A protein surface that mixes acidic side chains, prolines and an exposed helix asks a binder to pair charges and cover nonpolar atoms at once. Here that surface belongs to a pyridoxamine 5'-phosphate oxidase family protein from the Rhizobium/Agrobacterium group. None of these binders has been made or assayed; all structures and binding effects are predictions.

Target sequence: MLVREMTHNECLAVLRDGRLARMACAKDSTPYVVPIYYAYSGNRLYAFSMPGKKLDFLRSNPRACLQVDKSRGDHQWVSVIVDAAFRELPQEDPPGEERLHAWSLLSHHFDWWEPGGLKLQPQPQPLRAASRHIFFALDINALSGREARLGEPERVSPQ

Starting minibinder: QSPTMKLSRLAVRALRKGDPKEDVIEELKEAVRKAPPEDQEELREQLKVYRIYLEEYFARKAKQ

Predicted structure:
């Protein structure tokens, strides 16, 4: 197993292609981690959620840490860590620019992410104009990533 | 700035002006036609999503 640090651009490629992250948040030194679907755009991750514990935590402490991974099978993988700051996108009528942008990305992203395999929960309301979901941005402060590979065949010295 | 963010800004501007649904849709279509050719396919796909949003938005406004 060979593990290396990824470049910034490699980390971005993983974020652009990914749809699922594990998001860690914290309140009063208590960690909490949950899965969350996201869309990447413009050095930000966009997501939505119903009210609940994750939003209570993030509204109290906007520091978030996300992990996105991609398995290549056979013990090969990439893992990207994102340090970000939570920023709620308020529901307005008519909508704000960034909220509509987030909605469109998540709606489009969602449609393409169901290619006959995994389906999301039946109908969270991210596609509805009147959605009761809380939309938010995660402003990226830092990226880092690691890639794990099996040893390369071309590194075998001839005998 | 992403071309999809530009389209979102245009849509919101039109909604804030109180433009009727058909005019908002036409304005977005025109923006897609004027975009660089390399962006047009992505923007056409995004426009499909915006049409869904706008139909629902205006239907709700008509009932308020």
């Amino acid at each position: 197993m060979l593990v290396r640090e990824m470049t910034h651009n490699e980390c971005l490629a993983v974020l652009r292609d990914g749809r699922l992250a594990r998001m860690a948040c914290a309140k009063d030194s208590t960690p909490y981690v949950v899965p969350i679907y996201y869309a990447y755009s413009g050095n930000r991750l966009y997501a939505f959620s119903m009210p609940g514990k994750k939003l209570d935590f993030l509204r109290s402490n906007p520091r978030a840490c996300l992990q996105v991974d991609k398995s290549r099978g056979d013990h090969q993988w990439v893992s990207v860590i994102v340090d970000a700051a939570f920023r709620e996108l308020p529901q307005e009528d008519p909508p704000g620019e960034e909220r509509l942008h987030a909605w469109s990305l998540l709606s489009h992203h969602f449609d393409w992410w169901e290619p006959g395999g995994l389906k999301l929960q039946p109908q969270p309301q991210p596609l509805r104009a009147a959605s009761r979901h809380i939309f938010f941005a995660l402003d990226i402060n830092a990226l880092s990533g690691r890639e794990a590979r099996l040893g390369e065949p071309e590194r075998v010295s001839p005998q | 700035q992403s071309p999809t963010m530009k389209l979102s800004r245009l849509a919101v501007r039109a909604l804030r002006k109180g433009d009727p649904k058909e005019d908002v849709i036409e304005e977005l279509k025109e923006a897609v036609r004027k975009a660089p050719p390399e962006d047009q396919e992505e923007l056409r796909e995004q426009l499909k999503v915006y049409r869904i949003y706008l139909e629902e938005y205006f239907a709700r406004k008509a009932k308020q």

The binder has 64 residues and meets the target mainly through its first and third helices. Residues numbered above 64 are the target's, and lower numbers are the binder's unless marked otherwise. Each variant is built from and compared with the incumbent, the best design so far, and its changes carry forward only if it takes that place.

## Position 61

Problem: K61, on the third helix, forms a salt bridge with target D93. What does K to N at position 61 do?

Solution: Predicted binding is reduced. N61 only grazes D93, and the likely cost is the ion pair, which a short, neutral amide cannot supply.

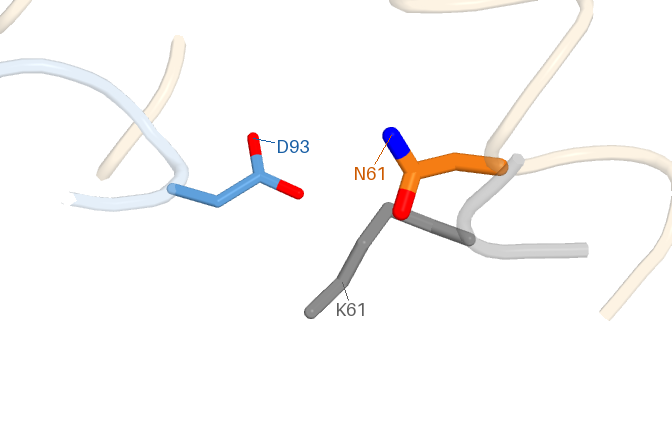
K (gray) to N (orange) at position 61, with target D93 in blue. In every panel, a dashed line is a polar contact in that particular model; only those that persist from model to model count as bonds in the text.

## Position 2

Problem: S2, in a loop, brushes target S41 and H101. How does S to T at position 2 fare?

Solution: Predicted binding is unchanged. T2 also skims target G42, but these contacts seem too light to matter.

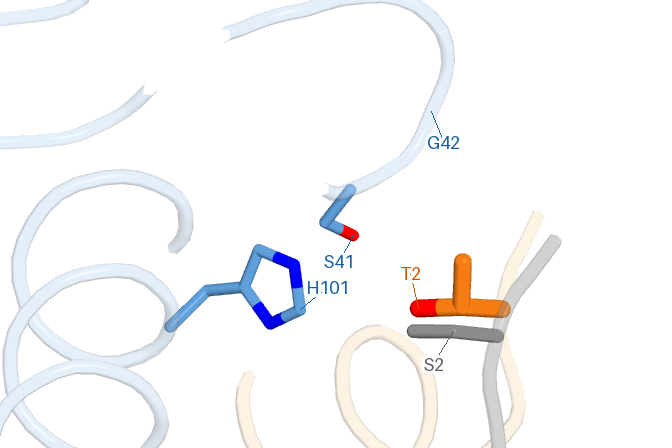
S to T at position 2, with target S41, G42 and H101.

## Position 56

Problem: E56, on the third helix, lies against R128 and A129, pairing with the arginine's charge and hydrogen bonding to the alanine's backbone. What follows from E to D at position 56?

Solution: The variant is an equivalent predicted binder. D56 no longer rests on A129 but keeps both polar interactions, so a shorter acid apparently suffices.

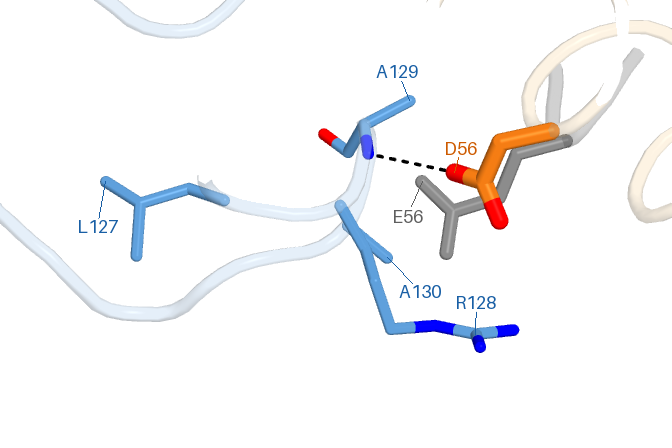
E to D at position 56, with target L127, R128, A129 and A130.

## Positions 11 and 61

Problem: A11, on the first helix, scarcely reaches L100, while K61 pairs with D93. What about A to V at position 11 with K to R at position 61?

Solution: Predicted binding stays level. V11 settles against L100 and S8 gains a hydrogen bond to H101, while Y53 leaves P95. R61 keeps the salt bridge, suggesting that either long cation can serve.

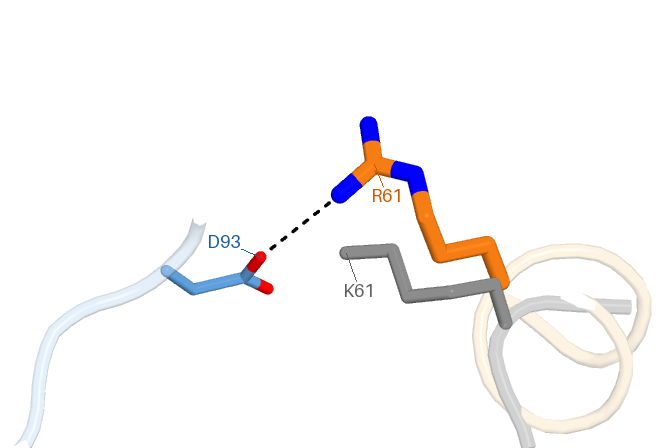
K to R at position 61, with target D93.

## Position 5

Problem: The loop residue M5 rests on E97 and H101. What is the effect of M to K at position 5?

Solution: There is no appreciable shift in predicted binding. K5 keeps H101 but sits near the like charge of target R44, and the R9–E97 salt bridge and Q46–S104 hydrogen bond disappear. The contacts do not explain this tolerance.

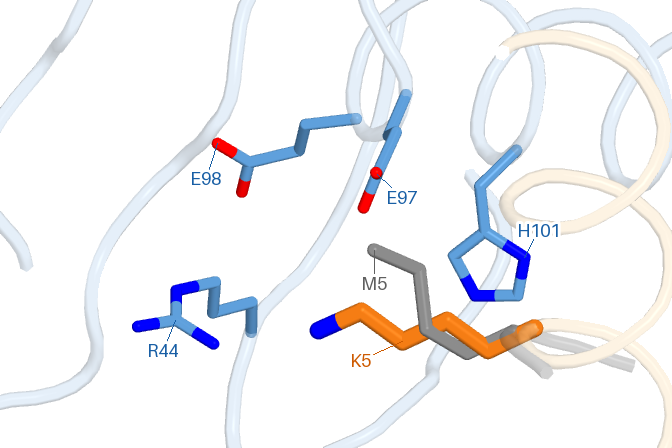
M to K at position 5, with target R44, E97, E98 and H101.

## Position 64

Problem: Q64 ends the binder and makes glancing contact with D93. What does Q to N at position 64 do?

Solution: Predicted binding is unchanged. N64 has no lasting contact with the target, and the terminus probably contributes little either way.

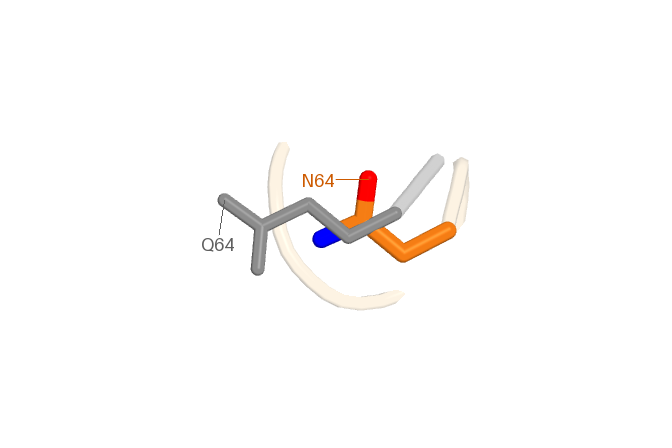
Q to N at position 64, with the old binder laid onto the new pose and no target residue close enough to draw.

## Positions 11 and 12

Problem: On the first helix, A11 grazes L100 and V12 sits against E97 and L100. How do A to F at position 11 and V to F at position 12 fare together?

Solution: This is a far poorer predicted binder. Both rings contact L100, and F12 also meets G96 and E97, but Y57 loses its hold on D93 and P94. The added bulk may disturb the neighboring helix, though neither change is isolated.

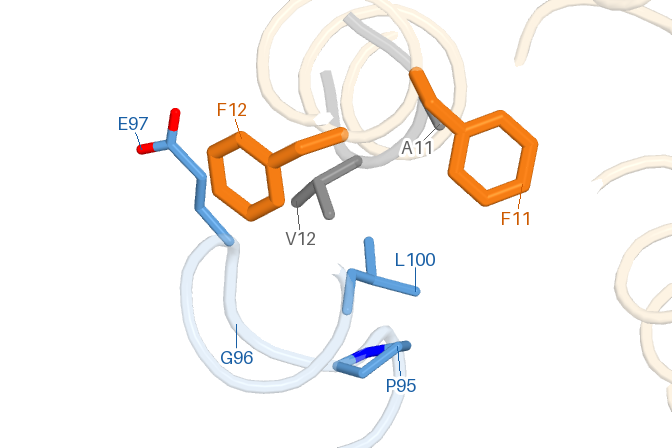
A to F at position 11 and V to F at position 12, with target P95, G96, E97 and L100.

## Position 50

Problem: Y50, on the third helix, lies against L100 and S104 and hydrogen bonds to the latter. What comes of Y to V at position 50?

Solution: Predicted binding is improved, and the variant becomes the incumbent. V50 hardly reaches S104, and Q46 loses its hydrogen bond there, but V12 gains G96 and R13 forms a salt bridge with E97. Removing the large ring may let the first helix settle more favorably.

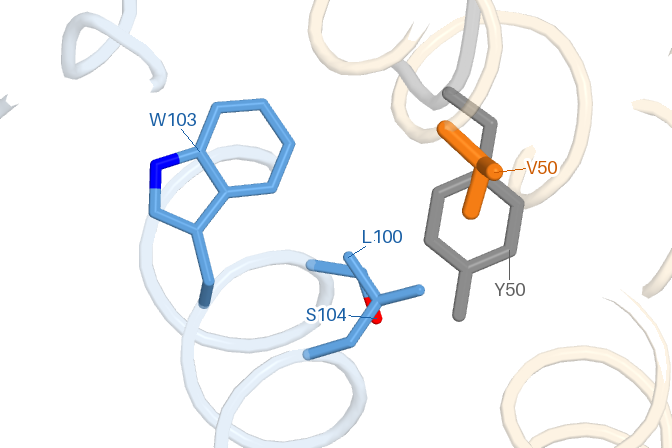
Y to V at position 50, with target L100, W103 and S104.

## Positions 8 and 46

Problem: S8, on the first helix, rests on H101, and Q46, on the third, now only brushes S104. What happens with S to K at position 8 and Q to A at position 46?

Solution: Predicted binding is sharply reduced. The binder cannot be placed reliably, so there are no contacts to interpret. Lysine may be too long for the space beside H101, but the other change could share the blame.

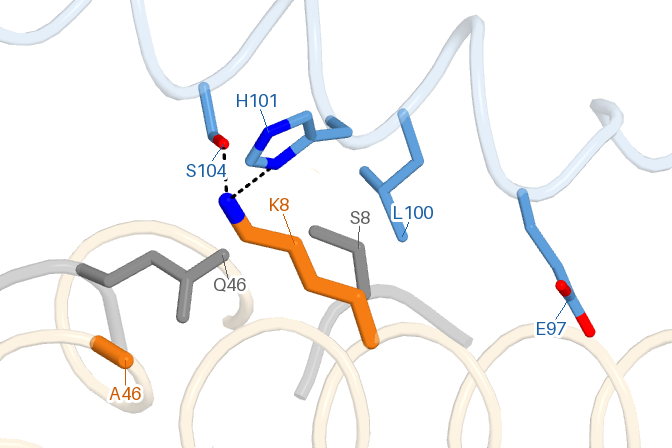
S to K at position 8 and Q to A at position 46, with target E97, L100, H101 and S104.

## Positions 8 and 60

Problem: S8 contacts H101, and the incumbent's R60, on the third helix, forms a salt bridge with D93. What about S to D at position 8 with R to H at position 60?

Solution: The result is a much poorer predicted binder. D8 meets L100 and hydrogen bonds to H101 and S104, but H60 loses steady contact and M5 leaves E97. Partly burying an acid near E97, losing the salt bridge, or both could be responsible.

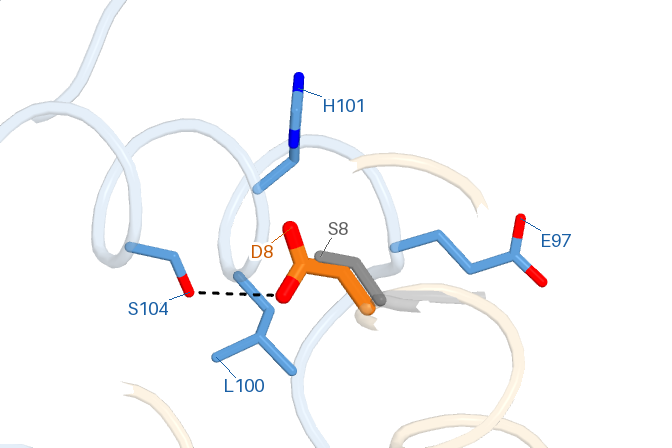
S to D at position 8, with target E97, L100, H101 and S104.

## Position 53

Problem: Y53, on the third helix, nestles among P95, L100, W103 and A129. How does Y to L at position 53 fare?

Solution: Predicted binding is reduced, despite a new salt bridge from R16 to E92. L53 contacts W103 and L127 but gives up P95, L100 and A129. Leucine probably cannot span this broad nonpolar patch.

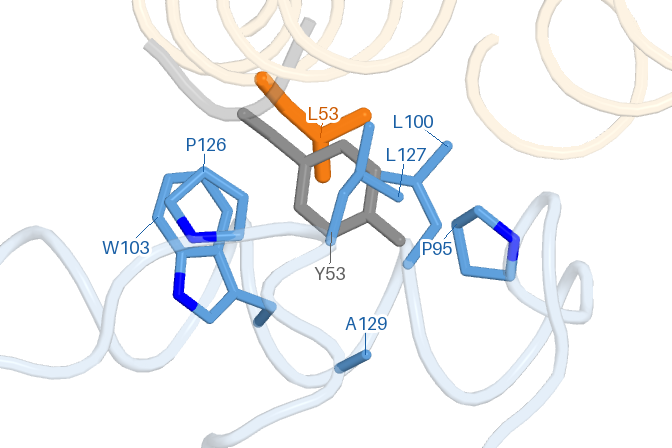
Y to L at position 53, with target P95, L100, W103, P126, L127 and A129.

## Positions 13 and 53

Problem: R13, on the first helix, pairs with E97, and Y53 covers P95, L100, W103 and A129. What follows from R to Y at position 13 with Y to F at position 53?

Solution: Predicted binding is greatly reduced. Y13 makes no stable contact, while F53 keeps most of the patch but trades A129 for L127. The missing salt bridge and the missing hydroxyl are both plausible causes.

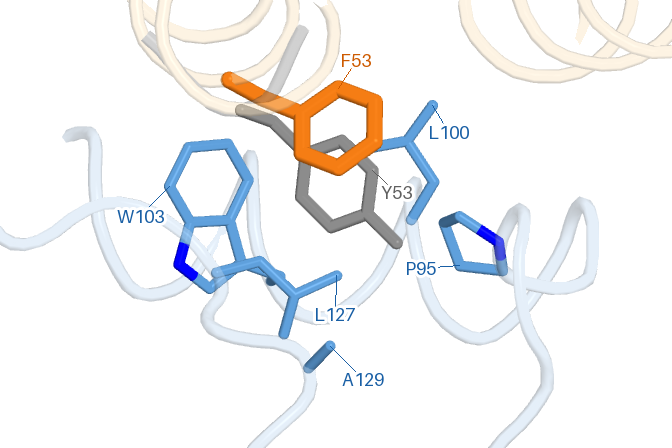
Y to F at position 53, with target P95, L100, W103, L127 and A129.

## Position 9

Problem: R9, on the first helix, lies along E97 and forms a salt bridge with it. What does R to K at position 9 do?

Solution: Predicted binding holds steady. K9 stays against E97 without the salt bridge, and Q46 regains its hydrogen bond to S104. This particular ion pair seems dispensable.

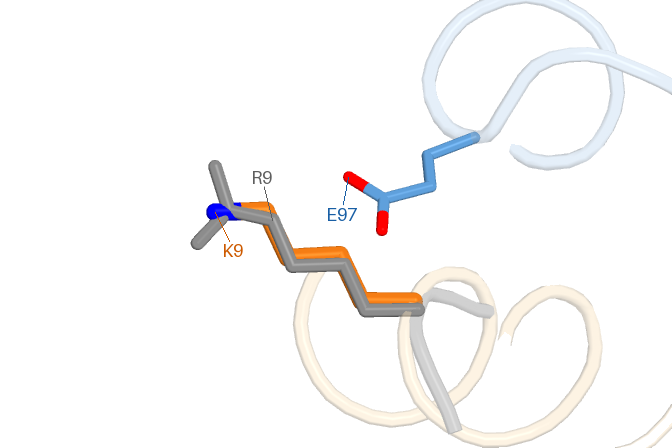
R to K at position 9, with target E97.

## Positions 45 and 49

Problem: On the third helix, E45 contacts H108, and V49 sits against W103, S104 and H108. What comes of E to K at position 45 with V to A at position 49?

Solution: This is a better predicted binder and the new incumbent. K45 only skims H108, A49 keeps S104, and I52 now reaches W103. A smaller residue at 49 may allow a closer fit, although the charge reversal could also contribute.

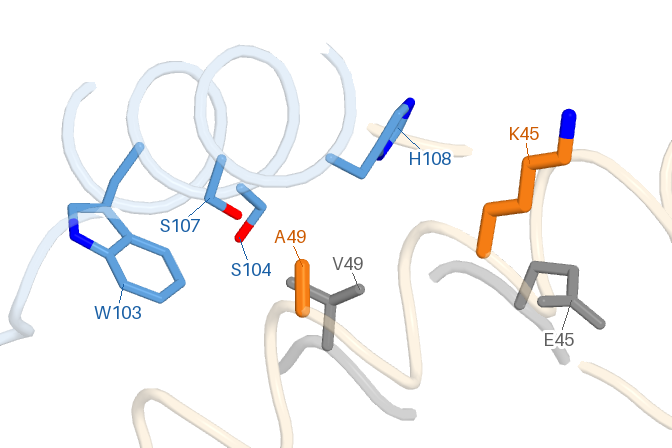
E to K at position 45 and V to A at position 49, with target W103, S104, S107 and H108.

## Positions 16 and 50

Problem: R16 lightly touches the stretch from P94 to E97, and V50 grazes S104. How do R to F at position 16 and V to L at position 50 fare?

Solution: Together they give a poorer predicted binder. F16 rests on P94, and L50 on L100 and S104, while contacts near the binder's N-terminus and along its first helix are both gained and lost. These exchanges single out no cause.

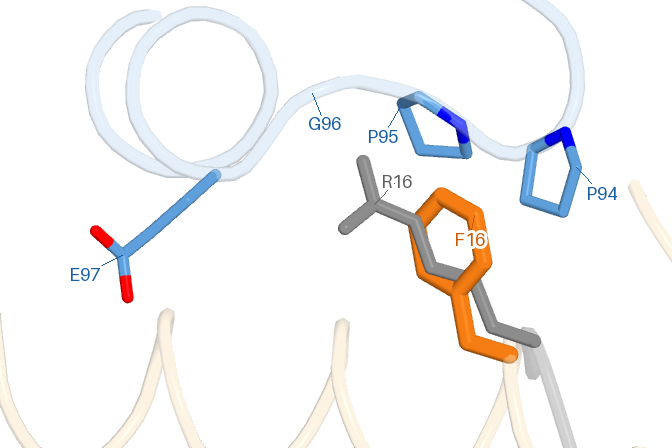
R to F at position 16, with target P94, P95, G96 and E97.

## Position 57

Problem: Y57, on the third helix, leans on P94. What is the effect of Y to W at position 57?

Solution: Predicted binding is about the same. W57 keeps P94 and adds a hydrogen bond to D93, so either aromatic ring appears able to cover the proline.

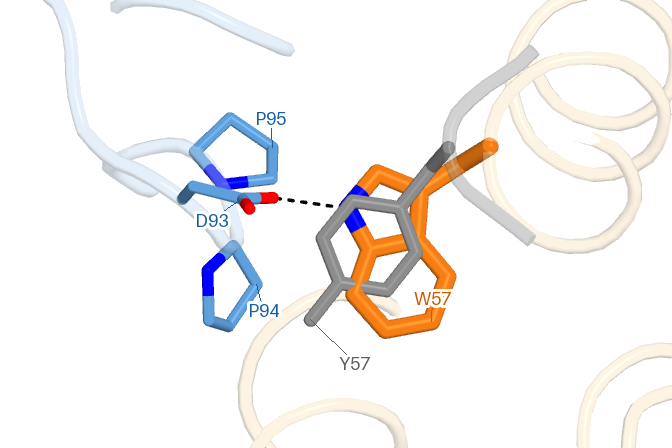
Y to W at position 57, with target D93, P94 and P95.

## Position 50 again

Problem: V50 has only marginal contact with S104. What happens with V to H at position 50?

Solution: Predicted binding is improved, making this the incumbent. H50 reaches L100, the backbone of T4 hydrogen bonds to H101, and S8 bonds to the backbone of E97, though V12 leaves P95 and L100. Histidine may offer more reach than valine without tyrosine's bulk. Leucine also reaches L100 in a poorer paired variant, so that contact alone is no guarantee.

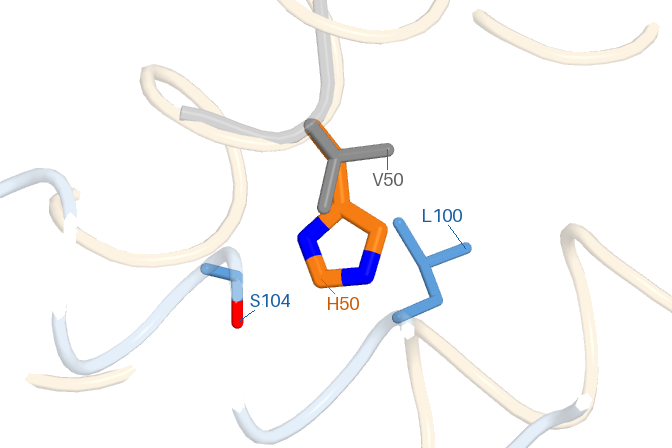
V to H at position 50, with target L100 and S104.

## Position 60

Problem: In this incumbent, R60 merely brushes D93. What does R to K at position 60 do?

Solution: It leaves predicted binding unchanged. K60 has no persistent target contact, and there is probably little here to lose.

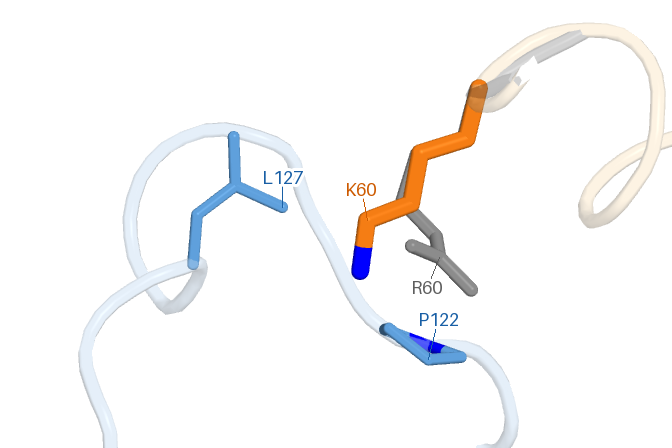
R to K at position 60, with target P122 and L127 and the old binder laid onto the new pose.

## Position 9 again

Problem: R9 still lies along E97 and pairs with its charge. How does R to I at position 9 fare?

Solution: The variant is a comparable predicted binder. I9 rests against E97 with no charge at all, suggesting, as lysine does, that simple contact is enough here.

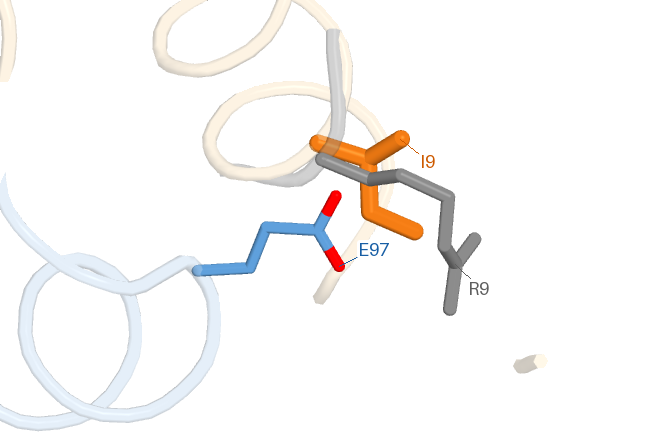
R to I at position 9, with target E97.

## What the target wants

The best design carries E to K at position 45, V to A at position 49 and, by way of valine, Y to H at position 50. It is a far better predicted binder than the start, with a confidently modelled interface.

Its sequence: QSPTMKLSRLAVRALRKGDPKEDVIEELKEAVRKAPPEDQEELRKQLKAHRIYLEEYFARKAKQ

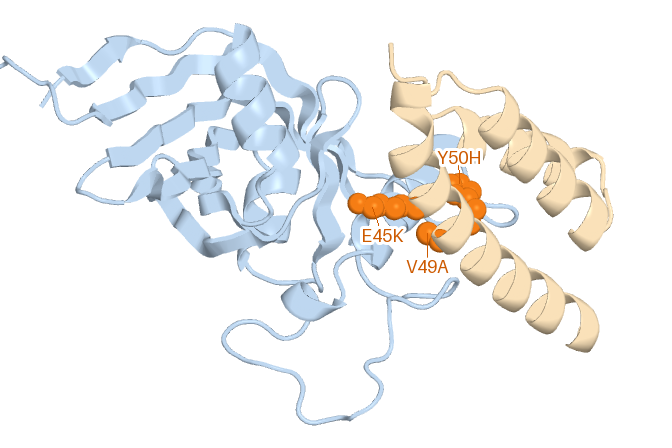
The whole final complex, with the target pale blue, the binder pale orange and side chains that differ from the start as orange spheres.

The predictions favor a third helix with tyrosine at 53 across P95, L100, W103 and A129, an aromatic ring at 57 over P94, and a long cation at 61 for D93. Either acid at 56 can bond to the backbone of A129. Facing the target's helix, they favor histidine at 50 and, as a pair, alanine at 49 with lysine at 45. On the first helix, the favored design keeps small S8 beside H101, compact V12 beside E97, L15 on P94 and arginine at 13. Positions 2, 5, 9 and 64 tolerate the changes tried, as 60 does lysine.

The predictions argue against a short neutral residue at 61 or leucine at 53. With less certainty, because the changes come in pairs, they also disfavor a charge at 8, large rings at 11 and 12, and aromatics in place of R13 or R16. Extra contacts at one position do not ensure better predicted binding, and what seems to count is how both helices fit together on the target.